# Reading mutations in a nanobody against TonB

The target is the energy transducer TonB from Paracoccaceae: MGSASTDAMSSVIELRAHMRPDGGVERVEMLSANGPSEAGNRTAYETARRAVMRCAQNGALPADKYEQWQQIDMTFDYNAMRLR

The starting nanobody, numbered sequentially like the target: QVQLVESGGGSVQAGGSLRLSCAASGNTGSIQAMGWFRQGPGKEREGVASINLGVGITYYTDSVKGRFTISQDNAKNTIYLQMNSLKPEDTAMYFCAGSVLGGIVLHHPGQVNYWGRGTQVTVSS

Predicted starting complex, target first:
């Protein structure tokens, strides 16, 4: 049983969010993936990308310092998540 | 009303490790992200690491990436910061932070709704 969803639970994905000046997310880039299979890595990436794209309410970020948060690097790792 | 309580600070020699804990209590259901900020003497408070409690996406400032790990346990109200390979420049007061308004990660203090009282970390050479 080597399914993509099982392998995704072991994937660590590095992401870059490209931010708009208003604090929304323009797009998400995969920087790297470190899991047991390509299919698992892709599944984990798509999960993380959808979650990041839905978080368009970053209006608390300082507009006058946009060059500092124009790109925000993030990690998606199931080991950092709480269990349900 | 939310209360954040840090523990685990202390003194350590360079190269050593510490593990910080932060427990959230009170009306915690609205918290979307939690994280750690730090402040050295005379400096502005800066983001260190954060985790989105719903999806487990994490953020690390560049100077700690690869050395620090943020995590949450089975109780959704507690986060940890494992701090390895500590350097003297990591010396600071470390504050737990919680947000109901911030984005997916906590990058800037303006995103924070609740602060802990802080725990001191001192790294000697």
């Amino acid at each position: 049983m080597g399914s993509a969803s099982t392998d995704a639970m072991s994937s660590v994905i590095e992401l870059r969010a490209h931010m708009r000046p208003d604090g929304g997310v323009e797009r998400v880039e995969m920087l790297s993936a470190n899991g047991p299979s390509e299919a698992g890595n892709r599944t984990a990436y798509e999960t993380a990308r959808r979650a990041v794209m839905r978080c368009a309410q970053n209006g608390a970020l300082p507009a006058d310092k946009y060059e500092q948060w124009q790109q925000i690097d993030m990690t998606f790792d199931y080991n950092a998540m709480r269990l349900r | 009303q939310v209360q954040l309580v840090e523990s685990g600070g202390g003194s350590v020699q360079a190269g050593g490790s510490l593990r910080l804990s932060c427990a959230a209590s009170g009306n915690t259901g609205s918290i979307q992200a939690m994280g750690w900020f730090r402040q050295g003497p005379g400096k502005e408070r800066e983001g260190v690491a954060s985790i989105n409690l719903g999806v487990g996406i994490t953020y690390y400032t560049d100077s700690v990436k690869g050395r620090f790990t943020i995590s949450q346990d089975n109780a959704k109200n507690t986060i940890y910061l494992q701090m390895n390979s500590l350097k003297p420049e990591d010396t600071a007061m470390y504050f737990c932070a919680g947000s109901v308004l911030g984005g997916i990660v906590l990058h800037h203090p303006g995103q924070v709704n609740y602060w802990g009282r802080g725990t001191q970390v001192t790294v000697s050479s």

All structures and binding outcomes here are computed, not measured in an assay.

## Trial 1: G103→N and I104→Q

How does predicted binding shift with these CDR3 mutations?

Result: It falls sharply, and no reliable pose emerges. Binder G103 only grazes target Q57 and N58, but I104 rests against target A51, V52, C55 and M74. A polar amide probably suits that greasy patch poorly, though G103→N may contribute. The starting design remains the template, the best so far, on which each trial builds.

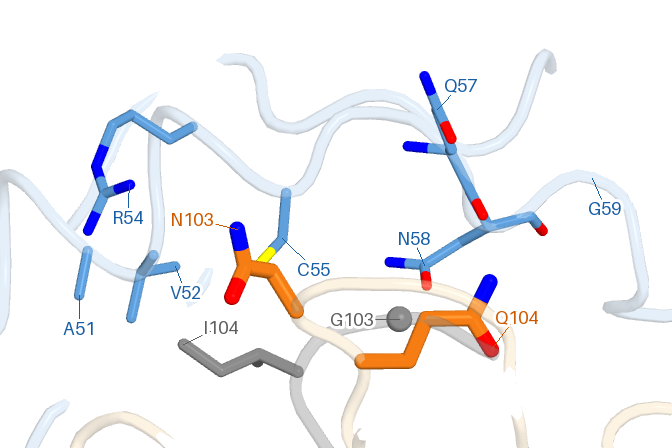
I104→Q and G103→N overlaid on the earlier pose near target V52, C55 and N58, with old side chains gray, new ones orange and target residues blue. Dashes in these pictures mark polar contacts in a single prediction; the text follows the consensus of the predictions, so the two can differ.

## Trial 2: H108→L and G110→L

Do these CDR3 leucines reduce predicted affinity?

Result: Yes, greatly, leaving no dependable pose. In the template, H108 lies against target P62 and G110 skims target A60. Extra hydrophobic surface evidently does not suffice here, although either leucine could be responsible.

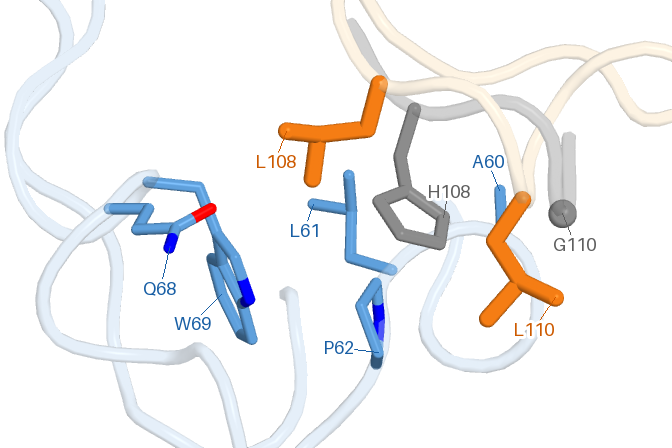
H108→L and G110→L near target A60, L61 and P62.

## Trial 3: H107→K and G110→S

With these CDR3 mutations, is modelled binding tighter, looser or the same?

Result: Tighter. K107 keeps histidine's contacts with target W69 and I72, plausibly through its long hydrocarbon stem. S110 hydrogen-bonds to the target's A60 backbone, which glycine only brushed. Binder V105 also gains target I72, while contacts with target A48 and R82 disappear and binder I104 leaves A51. The new bond may explain the gain, but neither mutation is tested alone. This becomes the template.

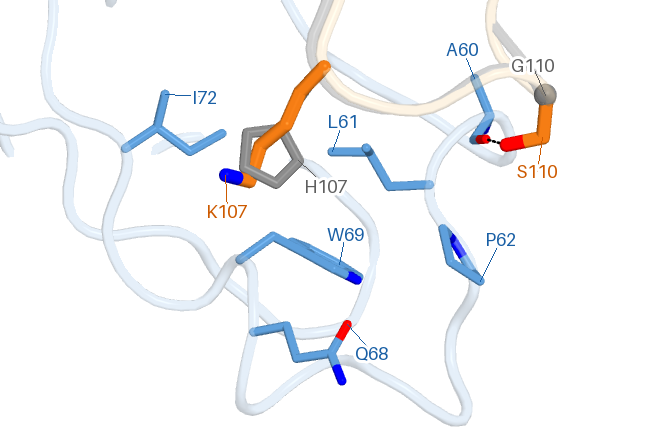
H107→K and G110→S beside target A60, W69 and I72.

## Trial 4: G56→E, I57→L and I104→V

Is this variant, altered in CDR2 and CDR3, expected to outperform the template?

Result: No, it underperforms badly and cannot be placed with confidence. Template G56 makes a backbone hydrogen bond with target D77, so glutamate could bring like charges together. Both isoleucines touch target M74, and reshaping them may also spoil the fit.

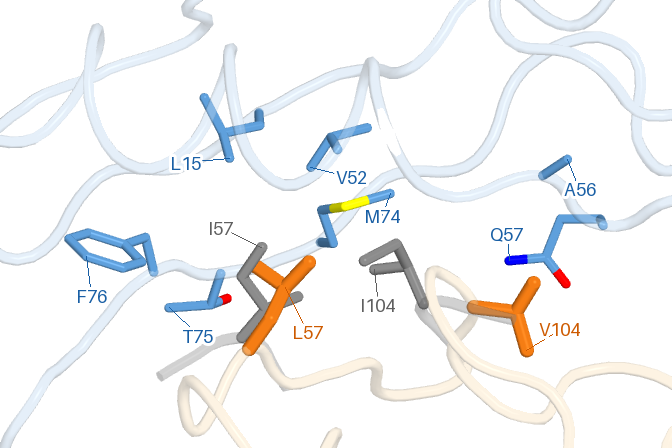
I104→V and I57→L overlaid on the earlier pose near target V52, M74 and F76.

## Trial 5: I51→F, L53→F and V105→M

Are these larger CDR2 and CDR3 side chains predicted to bind more strongly?

Result: No, binding appears much weaker. Binder residue 51 moves from target A80 to M81, and residue 53 loses its faint touch on M81. M105 keeps target I72 but trades M74 for L61. The added bulk seems to displace contacts that fitted well.

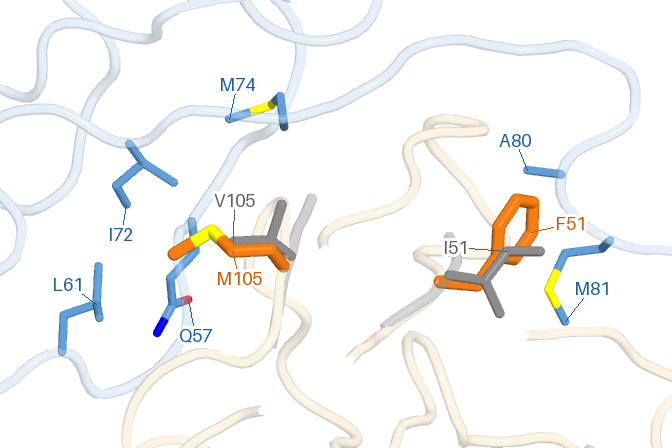
V105→M and I51→F among target L61, I72, M74, A80 and M81.

## Trial 6: A33→S, K107→H and S110→G

How do these mutations alter modelled recognition of the target?

Result: It worsens greatly, with no trustworthy pose. The CDR3 reversions remove the lysine on target W69 and I72 and the serine bonded to target A60. Yet the starting design has a pose without them, which casts suspicion on A33→S in CDR1. A33 has no lasting target contact, so any effect may be indirect.

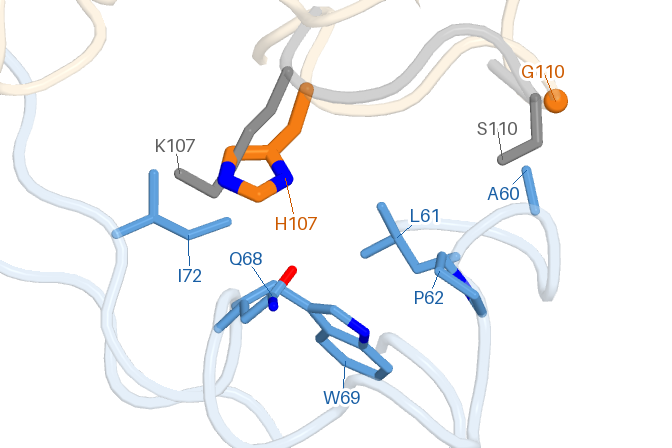
K107→H and S110→G near target A60, W69 and I72.

## Trial 7: I57→V and Y59→L

Which way do these CDR2 mutations shift predicted binding?

Result: Steeply downward. V57 keeps target M74 and also touches V52 and F76, but L59 only grazes target I72, where tyrosine sat firmly. Binder G56 loses its backbone bond to target D77, and binder V105 leaves I72. The smaller pair may loosen CDR2's seating along the target strand.

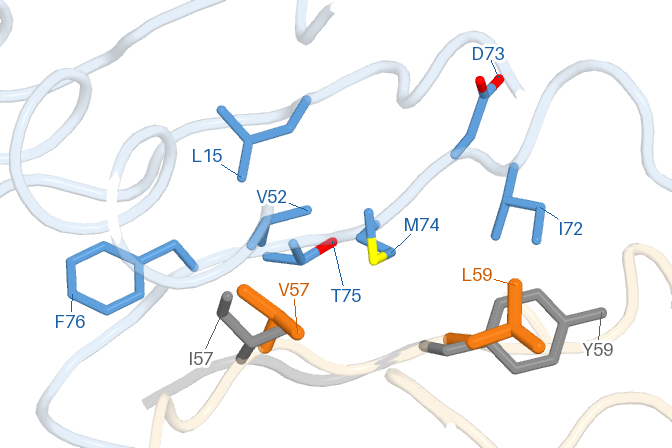
I57→V and Y59→L beside target V52, I72, M74 and F76.

## Trial 8: Y59→R and I104→L

Does this CDR2 and CDR3 pair lower computed affinity?

Result: Yes, severely, and no convincing pose remains. Arginine puts a charge where the template's tyrosine meets hydrophobic target I72. Leucine keeps the greasiness of I104 but branches differently, which may matter against target V52 and M74.

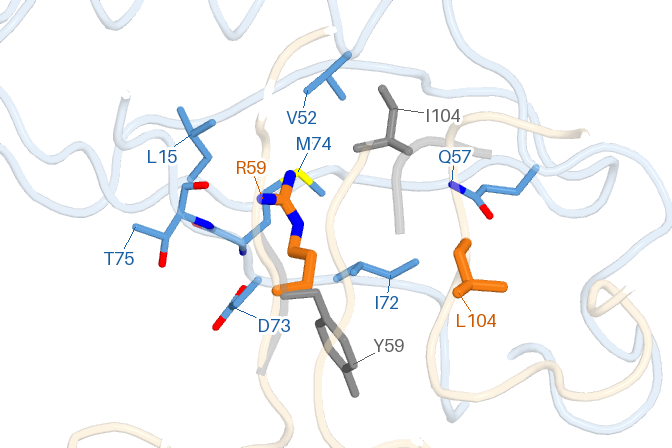
I104→L and Y59→R overlaid on the earlier pose near target V52, I72 and M74.

## Trial 9: G56→N and S110→Y

What is the predicted verdict on this pair: tighter, looser or the same?

Result: Much looser. In CDR2, N56 retains the backbone bond to target D77 and adds packing on F76, D77, Y78 and M81. In CDR3, Y110 exchanges the bond to target A60 for one to Q68 and touches P62 and K65. However, binder Y59, V105 and K107 lose target I72, M74 and W69 respectively. The new contacts apparently cannot repay those hydrophobic losses.

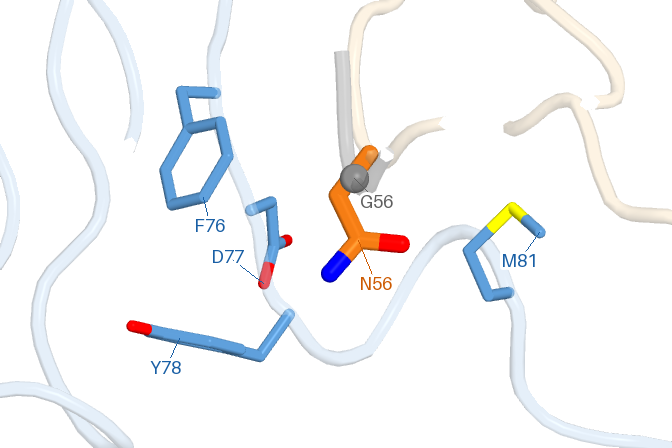
G56→N beside target F76, D77, Y78 and M81.

## Trial 10: Q32→S, G56→A and G102→N

With a mutation in each CDR, is this variant expected to beat the template?

Result: Yes, it outperforms it. A56 preserves the backbone bond to target D77 while its methyl group nestles against target F76, Y78 and M81. Binder residue 32 still has no stable target contact, and residue 102 still just brushes target C55. Alanine is therefore the likeliest contributor, though it is not isolated. All three mutations enter the template.

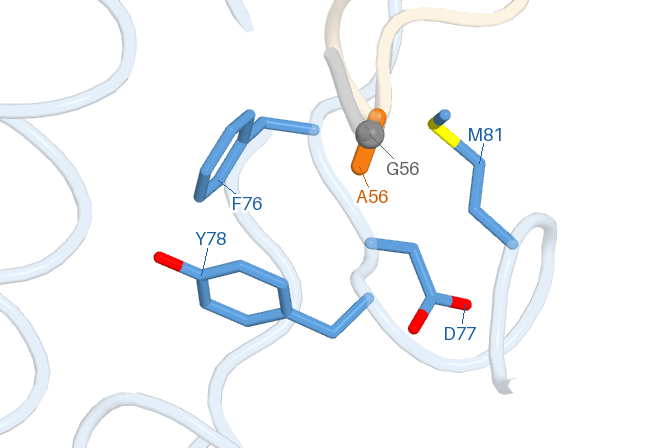
G56→A beside target F76, D77, Y78 and M81.

## Trial 11: A56→M and S110→A

Do these CDR2 and CDR3 mutations strengthen predicted binding?

Result: No, it appears weaker. M56 keeps alanine's contacts and adds packing on target D77. A110 lacks serine's hydroxyl and loses the hydrogen bond to target A60. That loss is a plausible cause, although methionine's bulk could also cost something.

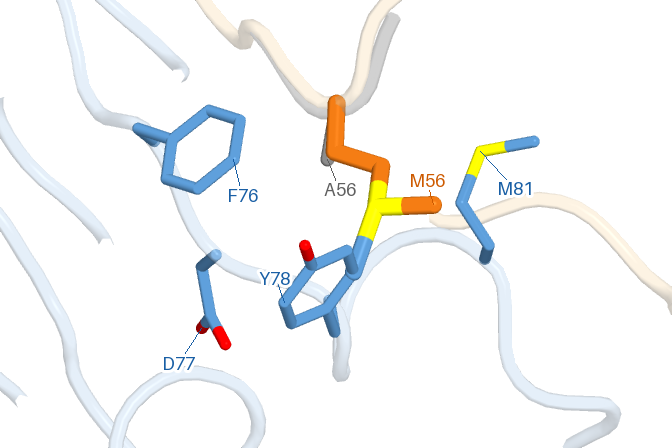
A56→M beside target F76, D77, Y78 and M81.

## Trial 12: V55→G, N102→F and G103→I

What happens to modelled recognition with these mutations?

Result: It deteriorates markedly. Removing the CDR2 valine gives up packing on target A51, while F102 and I103 in CDR3 merely skim the target around C55 and Q57. Binder I51 and framework Q72 lose their hold on target A80, and binder A56 leaves target Y78. V55 may help brace this whole region.

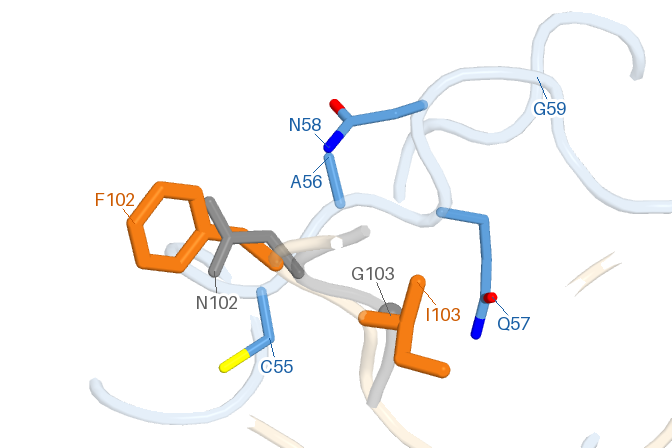
N102→F and G103→I near target C55, A56, Q57 and N58.

## Trial 13: N102→Y, S110→W and Q111→I

Does predicted binding move with these CDR3 mutations?

Result: It shifts downward. Y102 gains a backbone hydrogen bond to target Q57. W110 gives up target A60 to spread over P62, K65, Q68 and W69, bonding to Q68, while I111 has less purchase on target L61 than glutamine. Despite further gains elsewhere, binder I104 loses target V52 and C55, and V55 loses target A51. The bulky residues may pull the binder off that hydrophobic patch.

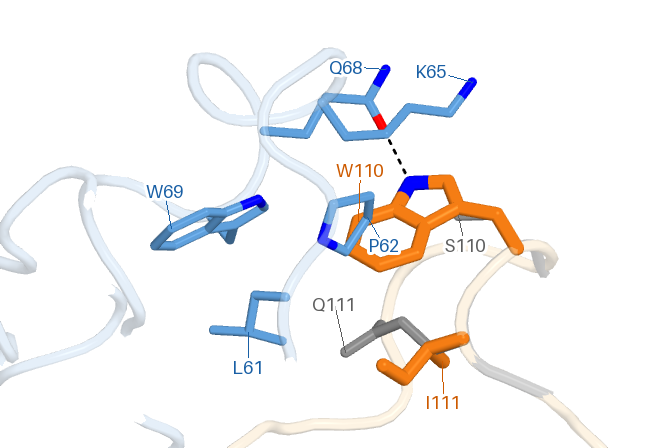
S110→W and Q111→I near target L61, P62, Q68 and W69, with the old binder overlaid on the new pose.

## Trial 14: L53→D and H108→N

Do these polar substitutions reduce expected affinity?

Result: Yes, drastically, with no credible pose. Aspartate brings a charge to CDR2, where leucine lightly touches target M81. Asparagine removes the CDR3 ring lying against target P62. Both replacements tried at 108 lack a ring, but each comes with another mutation.

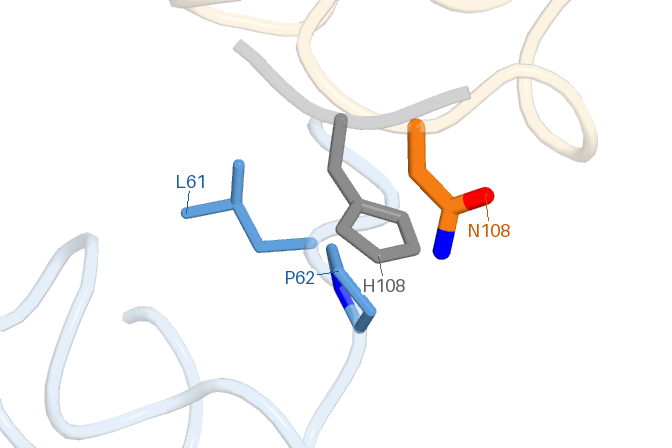
H108→N near target L61 and P62.

## Trial 15: I57→S and Y59→V

Should these CDR2 mutations give tighter, looser or unchanged binding in the model?

Result: Far looser, without a reliable pose. Template I57 covers target M74 and F76, whereas Y59 now only grazes target I72 and D73. Losing isoleucine's hydrophobic bulk to a small polar serine seems the likelier cause.

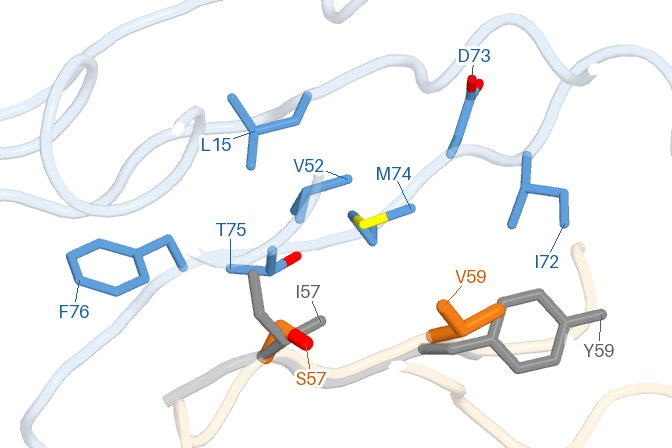
I57→S and Y59→V overlaid on the earlier pose near target I72, M74 and F76.

## Trial 16: N102→Y and K107→Y

Is the variant with these CDR3 tyrosines predicted to surpass the template?

Result: No, it falls far short. Y102 forms a backbone bond with target A56, and binder Q111 gains target Q57 and A60. Y107 keeps target W69, reaches L61 and bonds to the Q68 backbone, but abandons I72, as does binder V105. Uncovering I72 may outweigh the added hydrogen bonds.

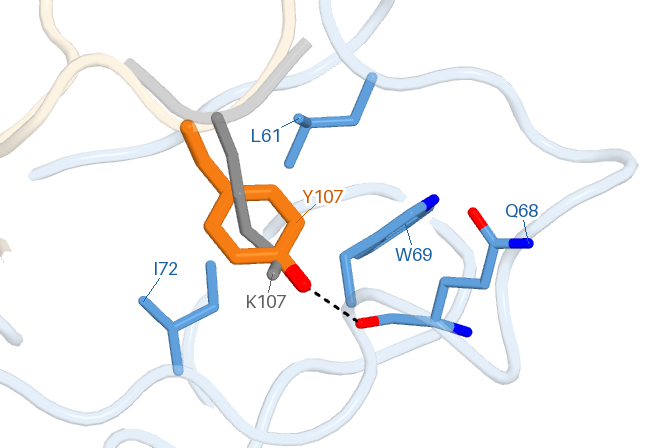
K107→Y among target L61, Q68, W69 and I72.

## The design and what TonB wants

The best design comes from trial 10 and carries Q32→S, G56→A, G102→N, H107→K and G110→S. It is predicted to bind far better than the start, with moderate confidence in its interface.

Its sequence is: QVQLVESGGGSVQAGGSLRLSCAASGNTGSISAMGWFRQGPGKEREGVASINLGVAITYYTDSVKGRFTISQDNAKNTIYLQMNSLKPEDTAMYFCAGSVLNGIVLKHPSQVNYWGRGTQVTVSS

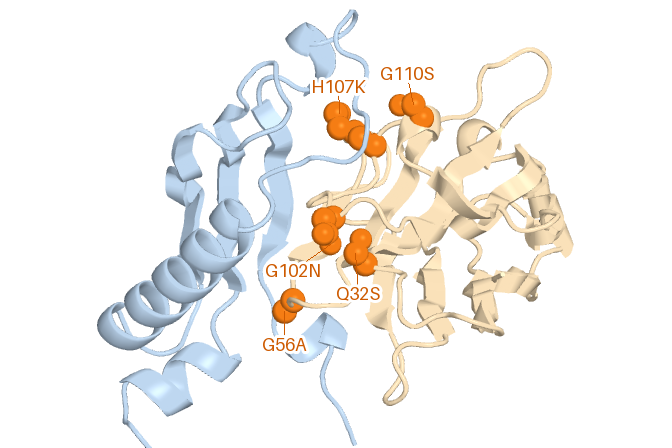
The whole final complex, with the target pale blue, the binder pale orange and side chains differing from the start as orange spheres.

The predictions favor closely fitted hydrophobic side chains: binder I57, I104 and V105 around target M74, V55 on target A51, and I51 on target A80. They favor a small alanine at binder position 56, against target F76, Y78 and M81. Backbone bonds from binder A56, T58 and framework Q72 to target D77, T75 and A80 accompany this packing.

Further along CDR3, the favored arrangement has slender K107 across target W69 and I72, the H108 ring on P62, a small hydroxyl at 110 for the A60 backbone, and Q111 on L61.

Because mutations come in groups, individual preferences remain inferences. The predictions argue against replacing I57 or I104, even conservatively, against aromatic bulk at 107 or 110, and against buying peripheral contacts at the expense of target V52, I72 and M74.